# Nanobody mutations at a helical site on an Atopobiaceae protein

A tryptophan projects from a largely helical site on the target, an Atopobiaceae protein of unknown function. The site also includes two glutamates, a short loop and a basic patch. All structures and binding outcomes described here are computational predictions, not measurements.

Target sequence: MGAVNPDYYTQRKVEPIDVIERVCEGLDGRSAWLLGNVLKYALRAGYKTDDPTEDLTKAHNYAHRLVTGYWADE

Starting nanobody: QWQLVESGGGLVQAGGSLRLSCTASGFTFSSSWFGWYRQTAGNEREWVAFILASGSTNYADSVKGRFTISRDNAKNTVYLQMNSLKPEDTAVYYCAASDMTSSEGEHWGQGTPVTVSS

A model of the two together, with the target as the first chain:
Amino acid sequence: MGAVNPDYYTQRKVEPIDVIERVCEGLDGRSAWLLGNVLKYALRAGYKTDDPTEDLTKAHNYAHRLVTGYWADE
Amino acid sequence: QWQLVESGGGLVQAGGSLRLSCTASGFTFSSSWFGWYRQTAGNEREWVAFILASGSTNYADSVKGRFTISRDNAKNTVYLQMNSLKPEDTAVYYCAASDMTSSEGEHWGQGTPVTVSS
């Protein structure tokens, strides 16, 4: 039995960093930095741990900082 | 262990040039974003320039046309070429990095002082 390589590769076409950079290109450095990290941790959720809550919490904190200027636990 | 080390600061006369370097270790350099920030006494750090993993750049209005950020992935080094320097560019310059494929947050170097005399 052999693996079906085309289906396997099709499922992995989009790299997270490509999405993040496309969204953030052209933003000033502070906005890009914060929004880029929102996207980084959101895209990591569900794949890196048994519990995605840690990554979602980080994404929440960066989004909160971007909107308010302060970290969520300040 | 992630580390950023800035160098190249010093004293220069107005109108002169300096090239700052930021050497990274312990990073996945090619997937990291880098920025240069500067700080004067009593003020918050001010963003100066930013470079994505793709090589795309952006600059603060106060330095556009005078400063150029670049990266050399083979040397794990980011540069800030500063031309037509003005006394108001006097500050401590910091390199910052974030690996966009890692769970770690942002990292900062120790800073390199730049003084521009009139």
């Amino acid at each position: 039995m052999g693996a079906v390589n085309p289906d396997y590769y099709t499922q992995r076409k989009v790299e997270p960093i490509d999405v993040i950079e496309r969204v953030c290109e052209g933003l000033d450095g502070r906005s890009a930095w914060l929004l880029g990290n929102v996207l980084k941790y959101a895209l990591r959720a569900g794949y890196k741990t048994d519990d995605p809550t840690e990554d979602l919490t980080k994404a929440h904190n960066y989004a909160h900082r971007l909107v308010t200027g302060y970290w969520a636990d300040e | 262990q992630w580390q950023l080390v800035e160098s190249g600061g010093g004293l220069v006369q107005a109108g002169g040039s300096l090239r700052l370097s930021c050497t990274a270790s312990g990073f996945t350099f090619s997937s990291s974003w880098f920025g240069w920030y500067r700080q004067t006494a009593g003020n918050e750090r001010e963003w100066v320039a930013f470079i994505l993993a793709s090589g795309s750049t952006n600059y603060a209005d106060s330095v556009k046309g005078r400063f150029t950020i670049s990266r050399d992935n083979a040397k794990n080094t980011v540069y800030l070429q500063m031309n037509s320097l003005k006394p108001e560019d006097t500050a401590v310059y910091y390199c910052a990095a974030s690996d966009m494929t890692s769970s770690e947050g942002e990292h900062w170097g120790q800073g390199t002082p730049v003084t521009v005399s009139s």

Numbering is sequential along each chain rather than by an antibody scheme. Residues belong to the binder unless labelled as the target's, and each step mutates the best design so far.

## Step 1: N to E at position 58, A to M at position 97

N58 in CDR2 hydrogen-bonds to the backbone of target L27, while A97 in CDR3 grazes target W33. If the binder takes both mutations, it is predicted to bind about as strongly, so the starting design stays.

E58 loses the hydrogen bond, and M97 remains peripheral. A new salt bridge between binder E44 and target R65 may compensate.

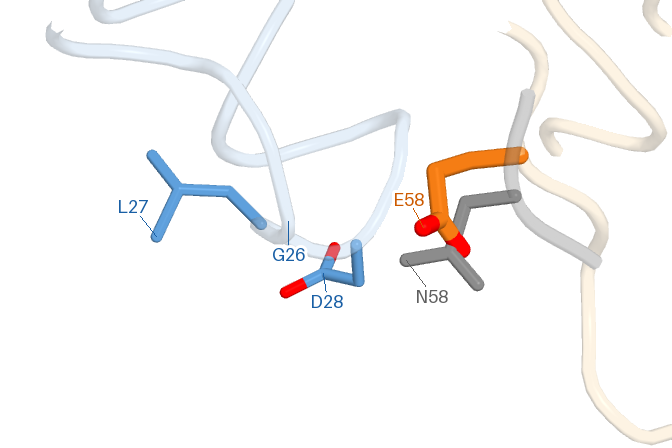
N to E at position 58 near target G26, L27 and D28, with the old side chain gray, the new one orange and target residues blue. Throughout, dashed lines are the polar contacts of just the one model drawn; a bond that most other predictions lack is treated as absent in the text.

## Step 2: W to I at position 33, S to M at position 103

Binder W33 in CDR1 rests against target I20, E21, C24, W33 and G36, and hydrogen-bonds to that glutamate. The S103 backbone in CDR3 bonds to target Y41 and K58. Our model estimates that these mutations greatly diminish binding, and they are dropped.

The variant cannot be placed reliably. Isoleucine lacks tryptophan's broad ring and NH donor, a plausible cause, although neither mutation is tested alone.

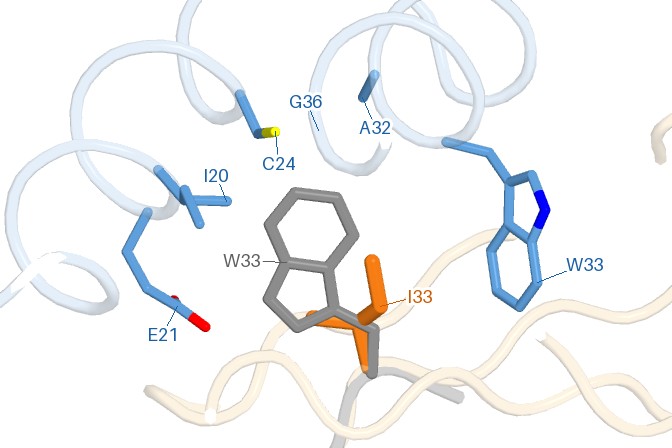
W to I at position 33 near target I20, E21, C24 and W33.

## Step 3: S to H at position 102, E to L at position 104

In CDR3, S102 and E104 form backbone hydrogen bonds to target K40, and E104 another to target Y41. Given these mutations, the variant is expected to fall far short of the starting design in binding and is discarded.

No dependable complex emerges. Because the original bonds use the backbone, altered loop shape is a possible explanation.

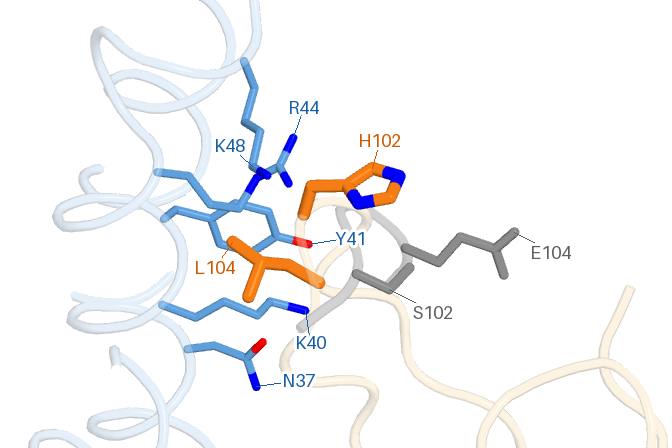
S to H at position 102 and E to L at position 104, overlaid on the earlier pose near target K40, Y41 and R44.

## Step 4: S to D at position 54, M to I at position 100, T to V at position 101

S54 in CDR2 hydrogen-bonds to target E21. In CDR3, M100 lies against target I17, G36, N37 and K40, and T101 brushes target R44. With all three mutated, the binder is predicted to bind far less strongly, and none is kept.

Its placement is uncertain. Aspartate may repel target E21, and branched isoleucine may fit poorly where flexible methionine lies.

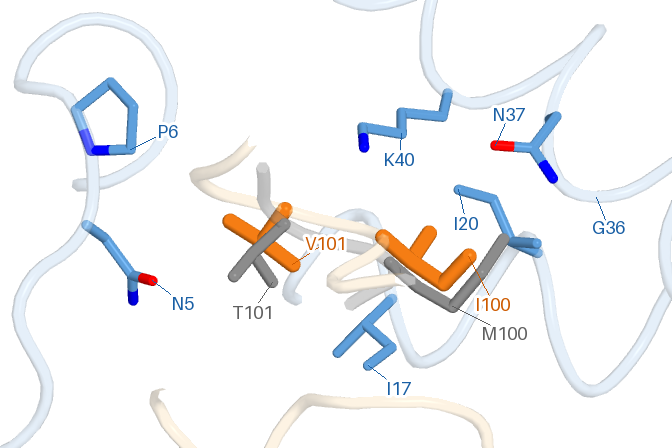
M to I at position 100 and T to V at position 101 near target I17, G36, N37 and K40.

## Step 5: W to R at position 33, E to F at position 106

Binder W33 spans two target helices, while E106 in CDR3 touches and hydrogen-bonds to target W33. Our model estimates that the pair sharply reduces binding, so it is dropped.

There is no trustworthy arrangement to inspect. Arginine could pair with target E21 but probably cannot replace the ring's nonpolar packing.

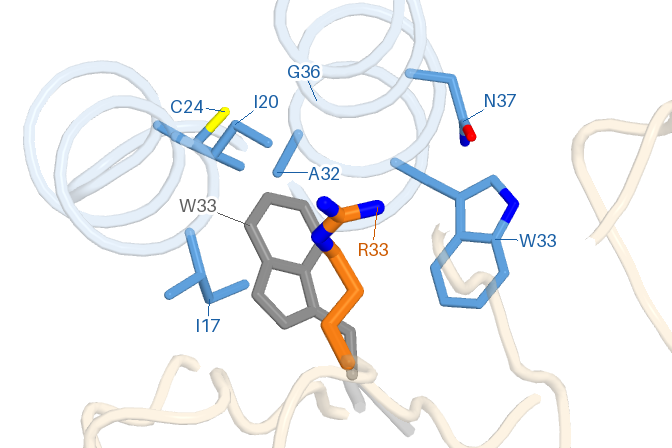
W to R at position 33 near target I20, C24, W33 and G36.

## Step 6: L to K at position 52, E to Y at position 106

L52 in CDR2 leans on target E21, and E106 bonds to target W33. Given these mutations, expected binding falls far below that of the starting design, which stays.

The new contacts are unresolved. Lysine may pay a penalty for burying its charge despite the nearby glutamate, or tyrosine may crowd target W33.

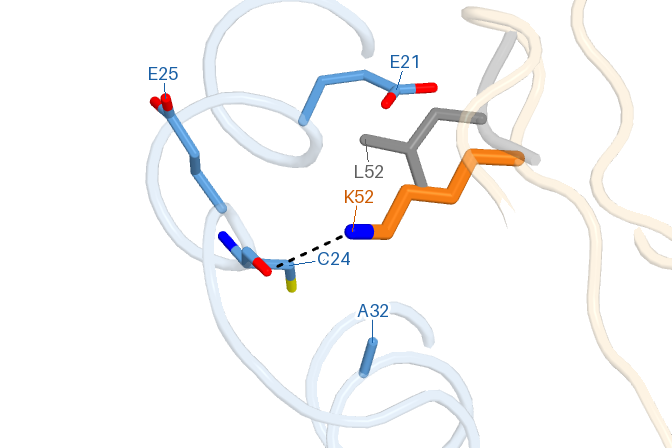
L to K at position 52 near target E21, C24 and E25.

## Step 7: W to R at position 33, A to K at position 97

Binder W33 covers the patch around target I20 and C24, whereas A97 makes little contact. If both become basic, the binder is predicted to bind much more weakly, and the variant is set aside.

No clear binding mode appears. The mutation shared with step 5 suggests that losing the tryptophan matters.

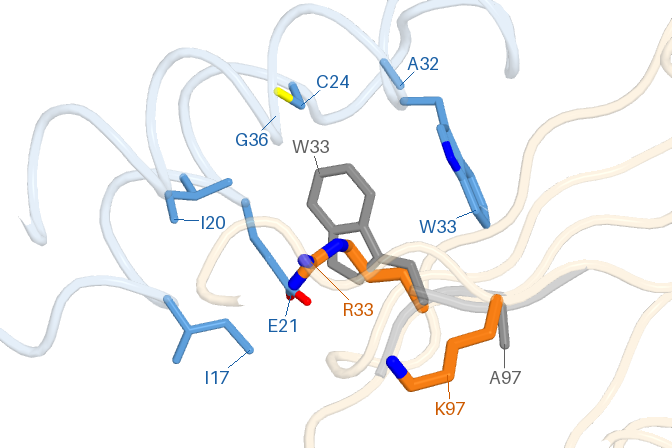
W to R at position 33 and A to K at position 97, overlaid on the earlier pose near target I20, E21 and W33.

## Step 8: L to N at position 52, N to L at position 58

L52 contacts target E21, and N58 bonds to the backbone of target L27. Our model estimates that exchanging them greatly weakens binding, so the starting design remains.

The complex is poorly defined. The swap plausibly sacrifices both nonpolar packing and a hydrogen bond.

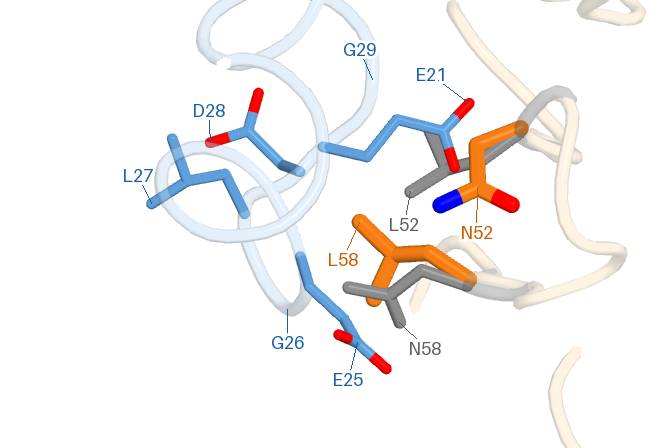
L to N at position 52 and N to L at position 58, overlaid on the earlier pose near target E21 and L27.

## Step 9: F to Y at position 50, S to D at position 98, S to P at position 103

F50 in CDR2 covers target G29, A32 and W33. In CDR3, S98 touches target W33, and the S103 backbone bonds to target Y41 and K58. Given these mutations, the variant is expected to surpass the starting design in binding and becomes the best design so far.

Y50 keeps the packing and adds hydrogen bonds to the backbone of target G26 and L27. D98 gains a hydrogen bond to target N37 and a salt bridge with target K40. P103 retains the bond to target Y41 and meets target R44, while A96 loses contact with target W33. The added polar pairings probably help, though their contributions cannot be separated.

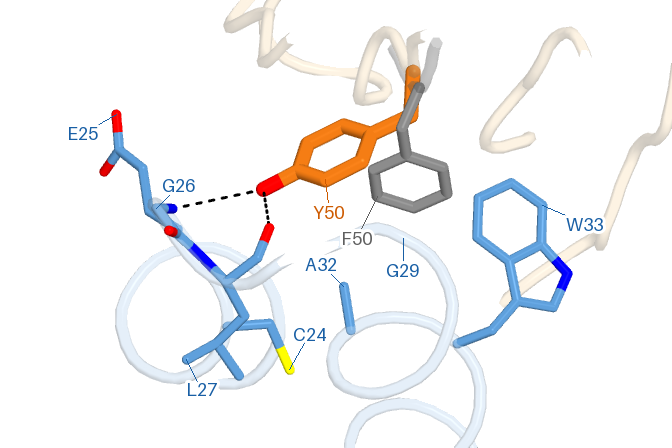
F to Y at position 50 near target G26, L27, G29, A32 and W33.

## Step 10: L to M at position 52, E to P at position 106

L52 contacts only target E21, and E106 bonds to target W33. If the binder takes these mutations, it is predicted to bind more strongly, and both are carried forward.

M52 reaches target E21, C24 and E25. P106 sits against target W33 without a hydrogen bond, and Y50 loses its bond to target G26. Methionine's longer reach, or stiffening by proline, may outweigh these losses.

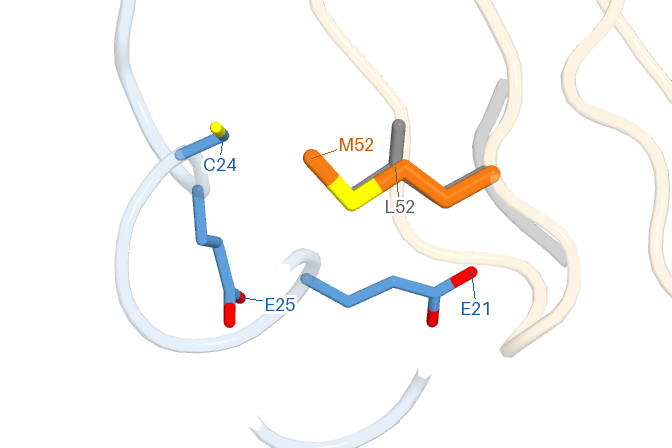
L to M at position 52 near target E21, C24 and E25.

## Step 11: S to A at position 56, N to S at position 58, S to I at position 102

S56 in CDR2 hydrogen-bonds to target E25, N58 now to the backbone of target G26 and L27, and S102 to target K40. Our model estimates that the mutations diminish binding, and they are dropped.

A56 scarcely reaches target E25, S58 bonds only to target L27, and I102 preserves its backbone bond. D98 gains a bond to target W33, but P103 loses one to target Y41. Thinner hydrogen bonding is a likely cause.

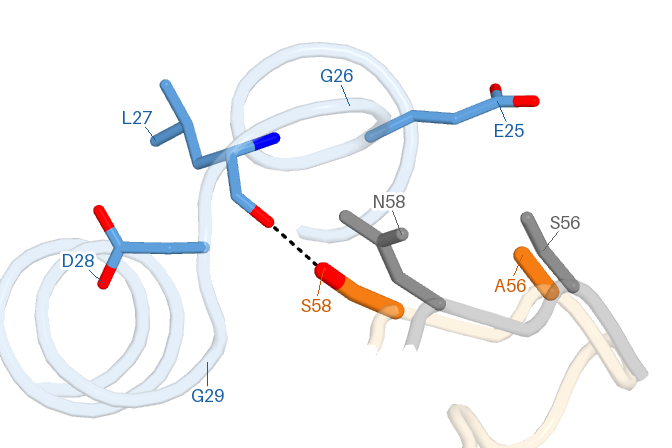
S to A at position 56 and N to S at position 58 near target E25, G26 and L27.

## Step 12: F to V at position 34, M to Y at position 52

F34 in CDR1 has no lasting target contact, while M52 lies along target E21, C24 and E25. Given both mutations, the variant is expected to bind far more weakly than the best design so far and is discarded.

Y52 misses target C24. Y50 gains packing with target W33 but loses its bond to target L27, and N58 releases target G26. The bulky ring may displace CDR2, or V34 may disturb the nanobody's core.

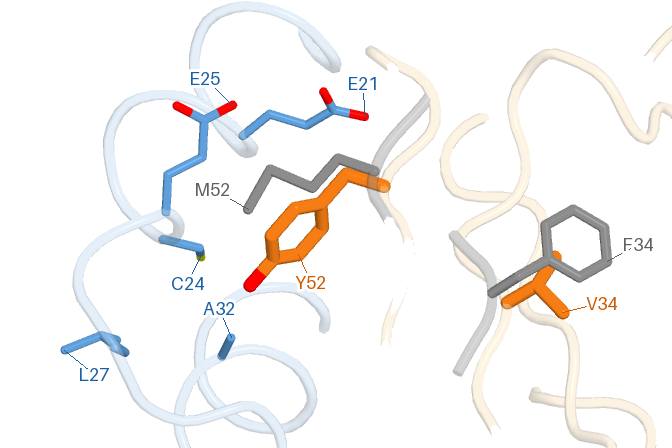
F to V at position 34 and M to Y at position 52, with target E21, C24 and E25.

## Step 13: G to L at position 35, P to S at position 103

G35 in CDR1 hardly meets target W33. P103 touches target R44 and makes backbone bonds to target Y41 and K58. With these mutations, the binder is predicted to bind more strongly and becomes the best design so far.

L35 presses against target W33, plausibly filling space that glycine leaves empty. The restored S103 keeps both backbone bonds without the packing. D98 gains a bond to target W33 and T101 meets target I17, although E104 loses its backbone bonds.

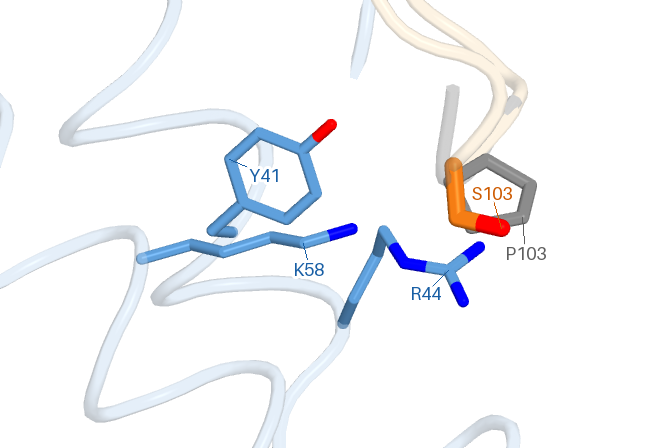
P to S at position 103 near target Y41, R44 and K58.

## Step 14: S to V at position 31, W to R at position 33

S31 in CDR1 skims target I17, and binder W33 contacts target I20, E21, C24, A32 and G36. Our model estimates that the pair severely diminishes binding, so neither is kept.

Again no reliable complex forms in the model, suggesting that the gains elsewhere cannot replace the tryptophan.

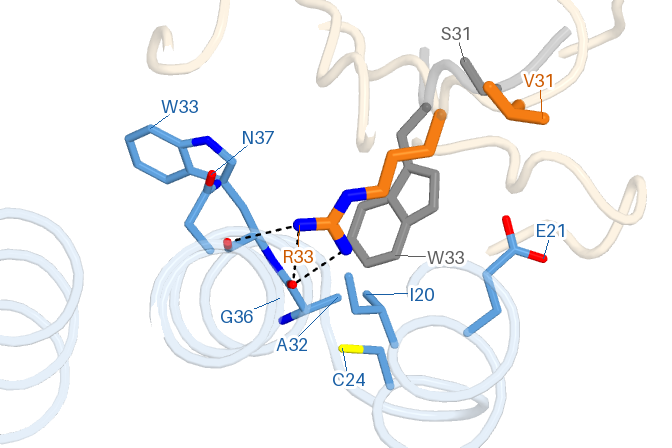
S to V at position 31 and W to R at position 33 near target I20, E21 and C24.

## Step 15: S to R at position 31, N to D at position 58

S31 is peripheral, while N58 bonds to the backbone of target G26 and L27. Given these mutations, expected binding falls far short of the best design so far, which stays.

R31 forms a salt bridge with target E15 and contacts target I17, but D58 loses both bonds. Aspartate lacks the amide donor and may repel target D28. However, glutamate here is tolerated in step 1, so the contacts do not fully explain so large a loss.

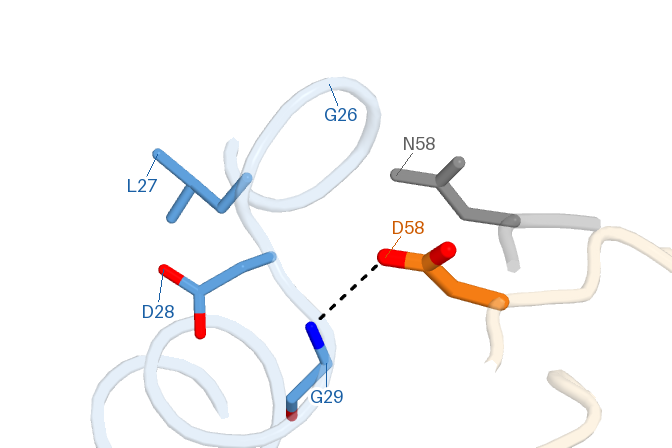
N to D at position 58 near target G26, L27 and D28.

## Step 16: Y to Q at position 50, S to R at position 103

Y50 bonds to target L27 and covers target G29 and A32, while the S103 backbone holds target Y41 and K58. If both are mutated, the binder is predicted to bind less strongly, and the pair is dropped.

Q50 touches only target G29, and neighbouring bonds to target E25 and G26 disappear. R103 keeps its backbone bonds and forms a salt bridge with target D55, but approaches the like-charged target R44. Weaker CDR2 contacts or repulsion may outweigh the gains, which include restored E104 backbone bonds.

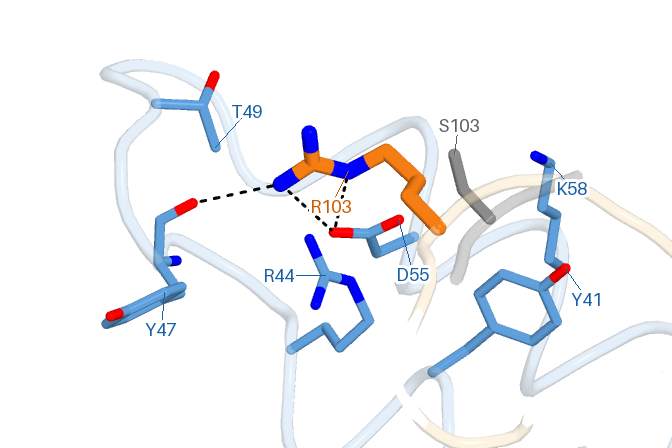
S to R at position 103 near target Y41, R44, D55 and K58.

## Step 17: Y to H at position 50, S to I at position 56

Y50 and S56 hydrogen-bond to target L27 and E25, respectively. Our model estimates that the mutations reduce binding, and they are not retained.

H50 touches only target G29, and I56 rests on target E25. Losing both hydrogen bonds to the target loop is the probable cost.

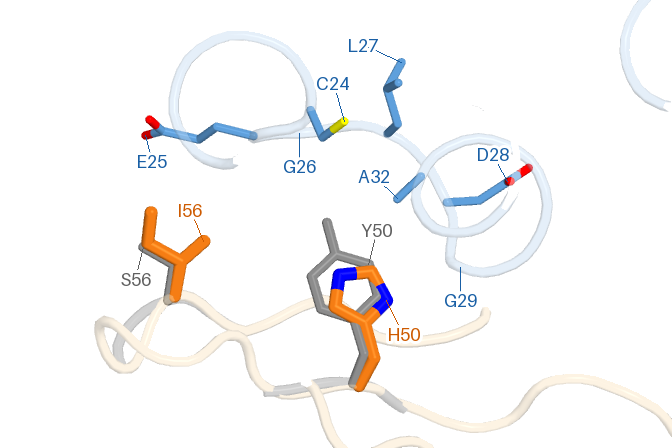
Y to H at position 50 and S to I at position 56 near target E25, L27 and G29.

## Step 18: M to I at position 52, S to Q at position 103

M52 contacts target E21 and C24, and the S103 backbone bonds to target Y41 and K58. Given these mutations, the variant is expected to trail the best design so far in binding and is set aside.

Q103 adds bonds to target E54 and D55, and E104 regains its backbone bonds. However, I52 loses target C24 and T101 leaves target I17, suggesting that this packing matters more.

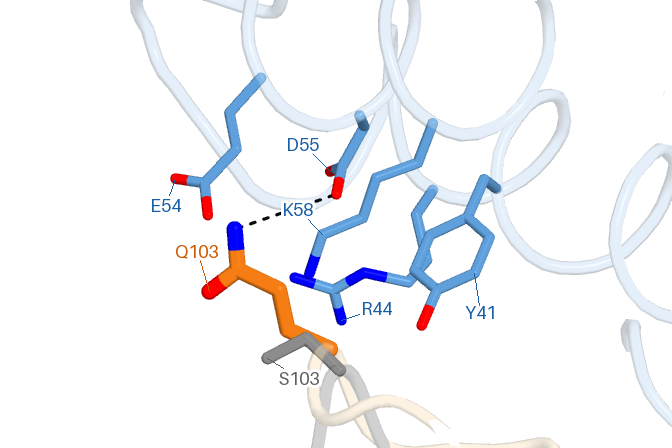
S to Q at position 103 near target R44, E54 and D55.

## The resulting design

The overall best comes from step 13 and is predicted to bind far more strongly than the start, with moderate confidence in its modelled interface. It carries G to L at position 35, F to Y at position 50, L to M at position 52, S to D at position 98 and E to P at position 106.

Final sequence: QWQLVESGGGLVQAGGSLRLSCTASGFTFSSSWFLWYRQTAGNEREWVAYIMASGSTNYADSVKGRFTISRDNAKNTVYLQMNSLKPEDTAVYYCAADDMTSSEGPHWGQGTPVTVSS

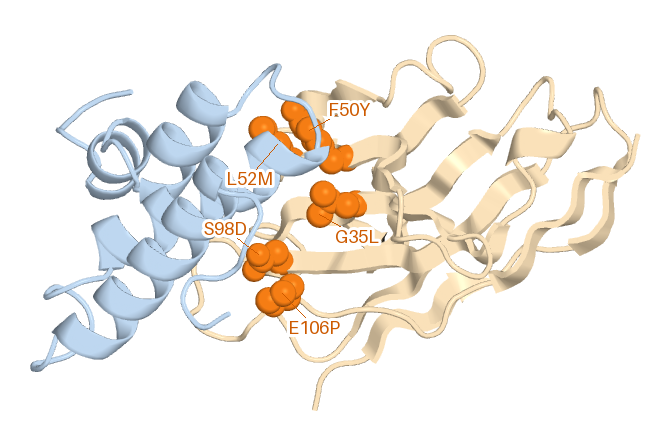
The final complex, with the target pale blue, the binder pale orange and side chains that differ from the start as orange spheres.

## What this target wants from a binder

Because mutations come in groups, preferences at single positions are inferences. The predictions favor tryptophan at binder position 33 and flexible methionine at 52 over target E21 and C24, with S54 bonding to that glutamate and M100 against target I17. Around target W33 they favor nonpolar L35 and P106, plus an acid at 98 that reaches target N37 and K40. Along the target loop they favor the hydrogen-bond donors Y50, S56 and N58, while the CDR3 backbone engages target K40, Y41 and K58, with a small serine sufficient at 103.

The predictions disfavor variants that replace binder W33, put charged, polar, aromatic or β-branched residues at 52, or trade the central contacts for salt bridges at the rim.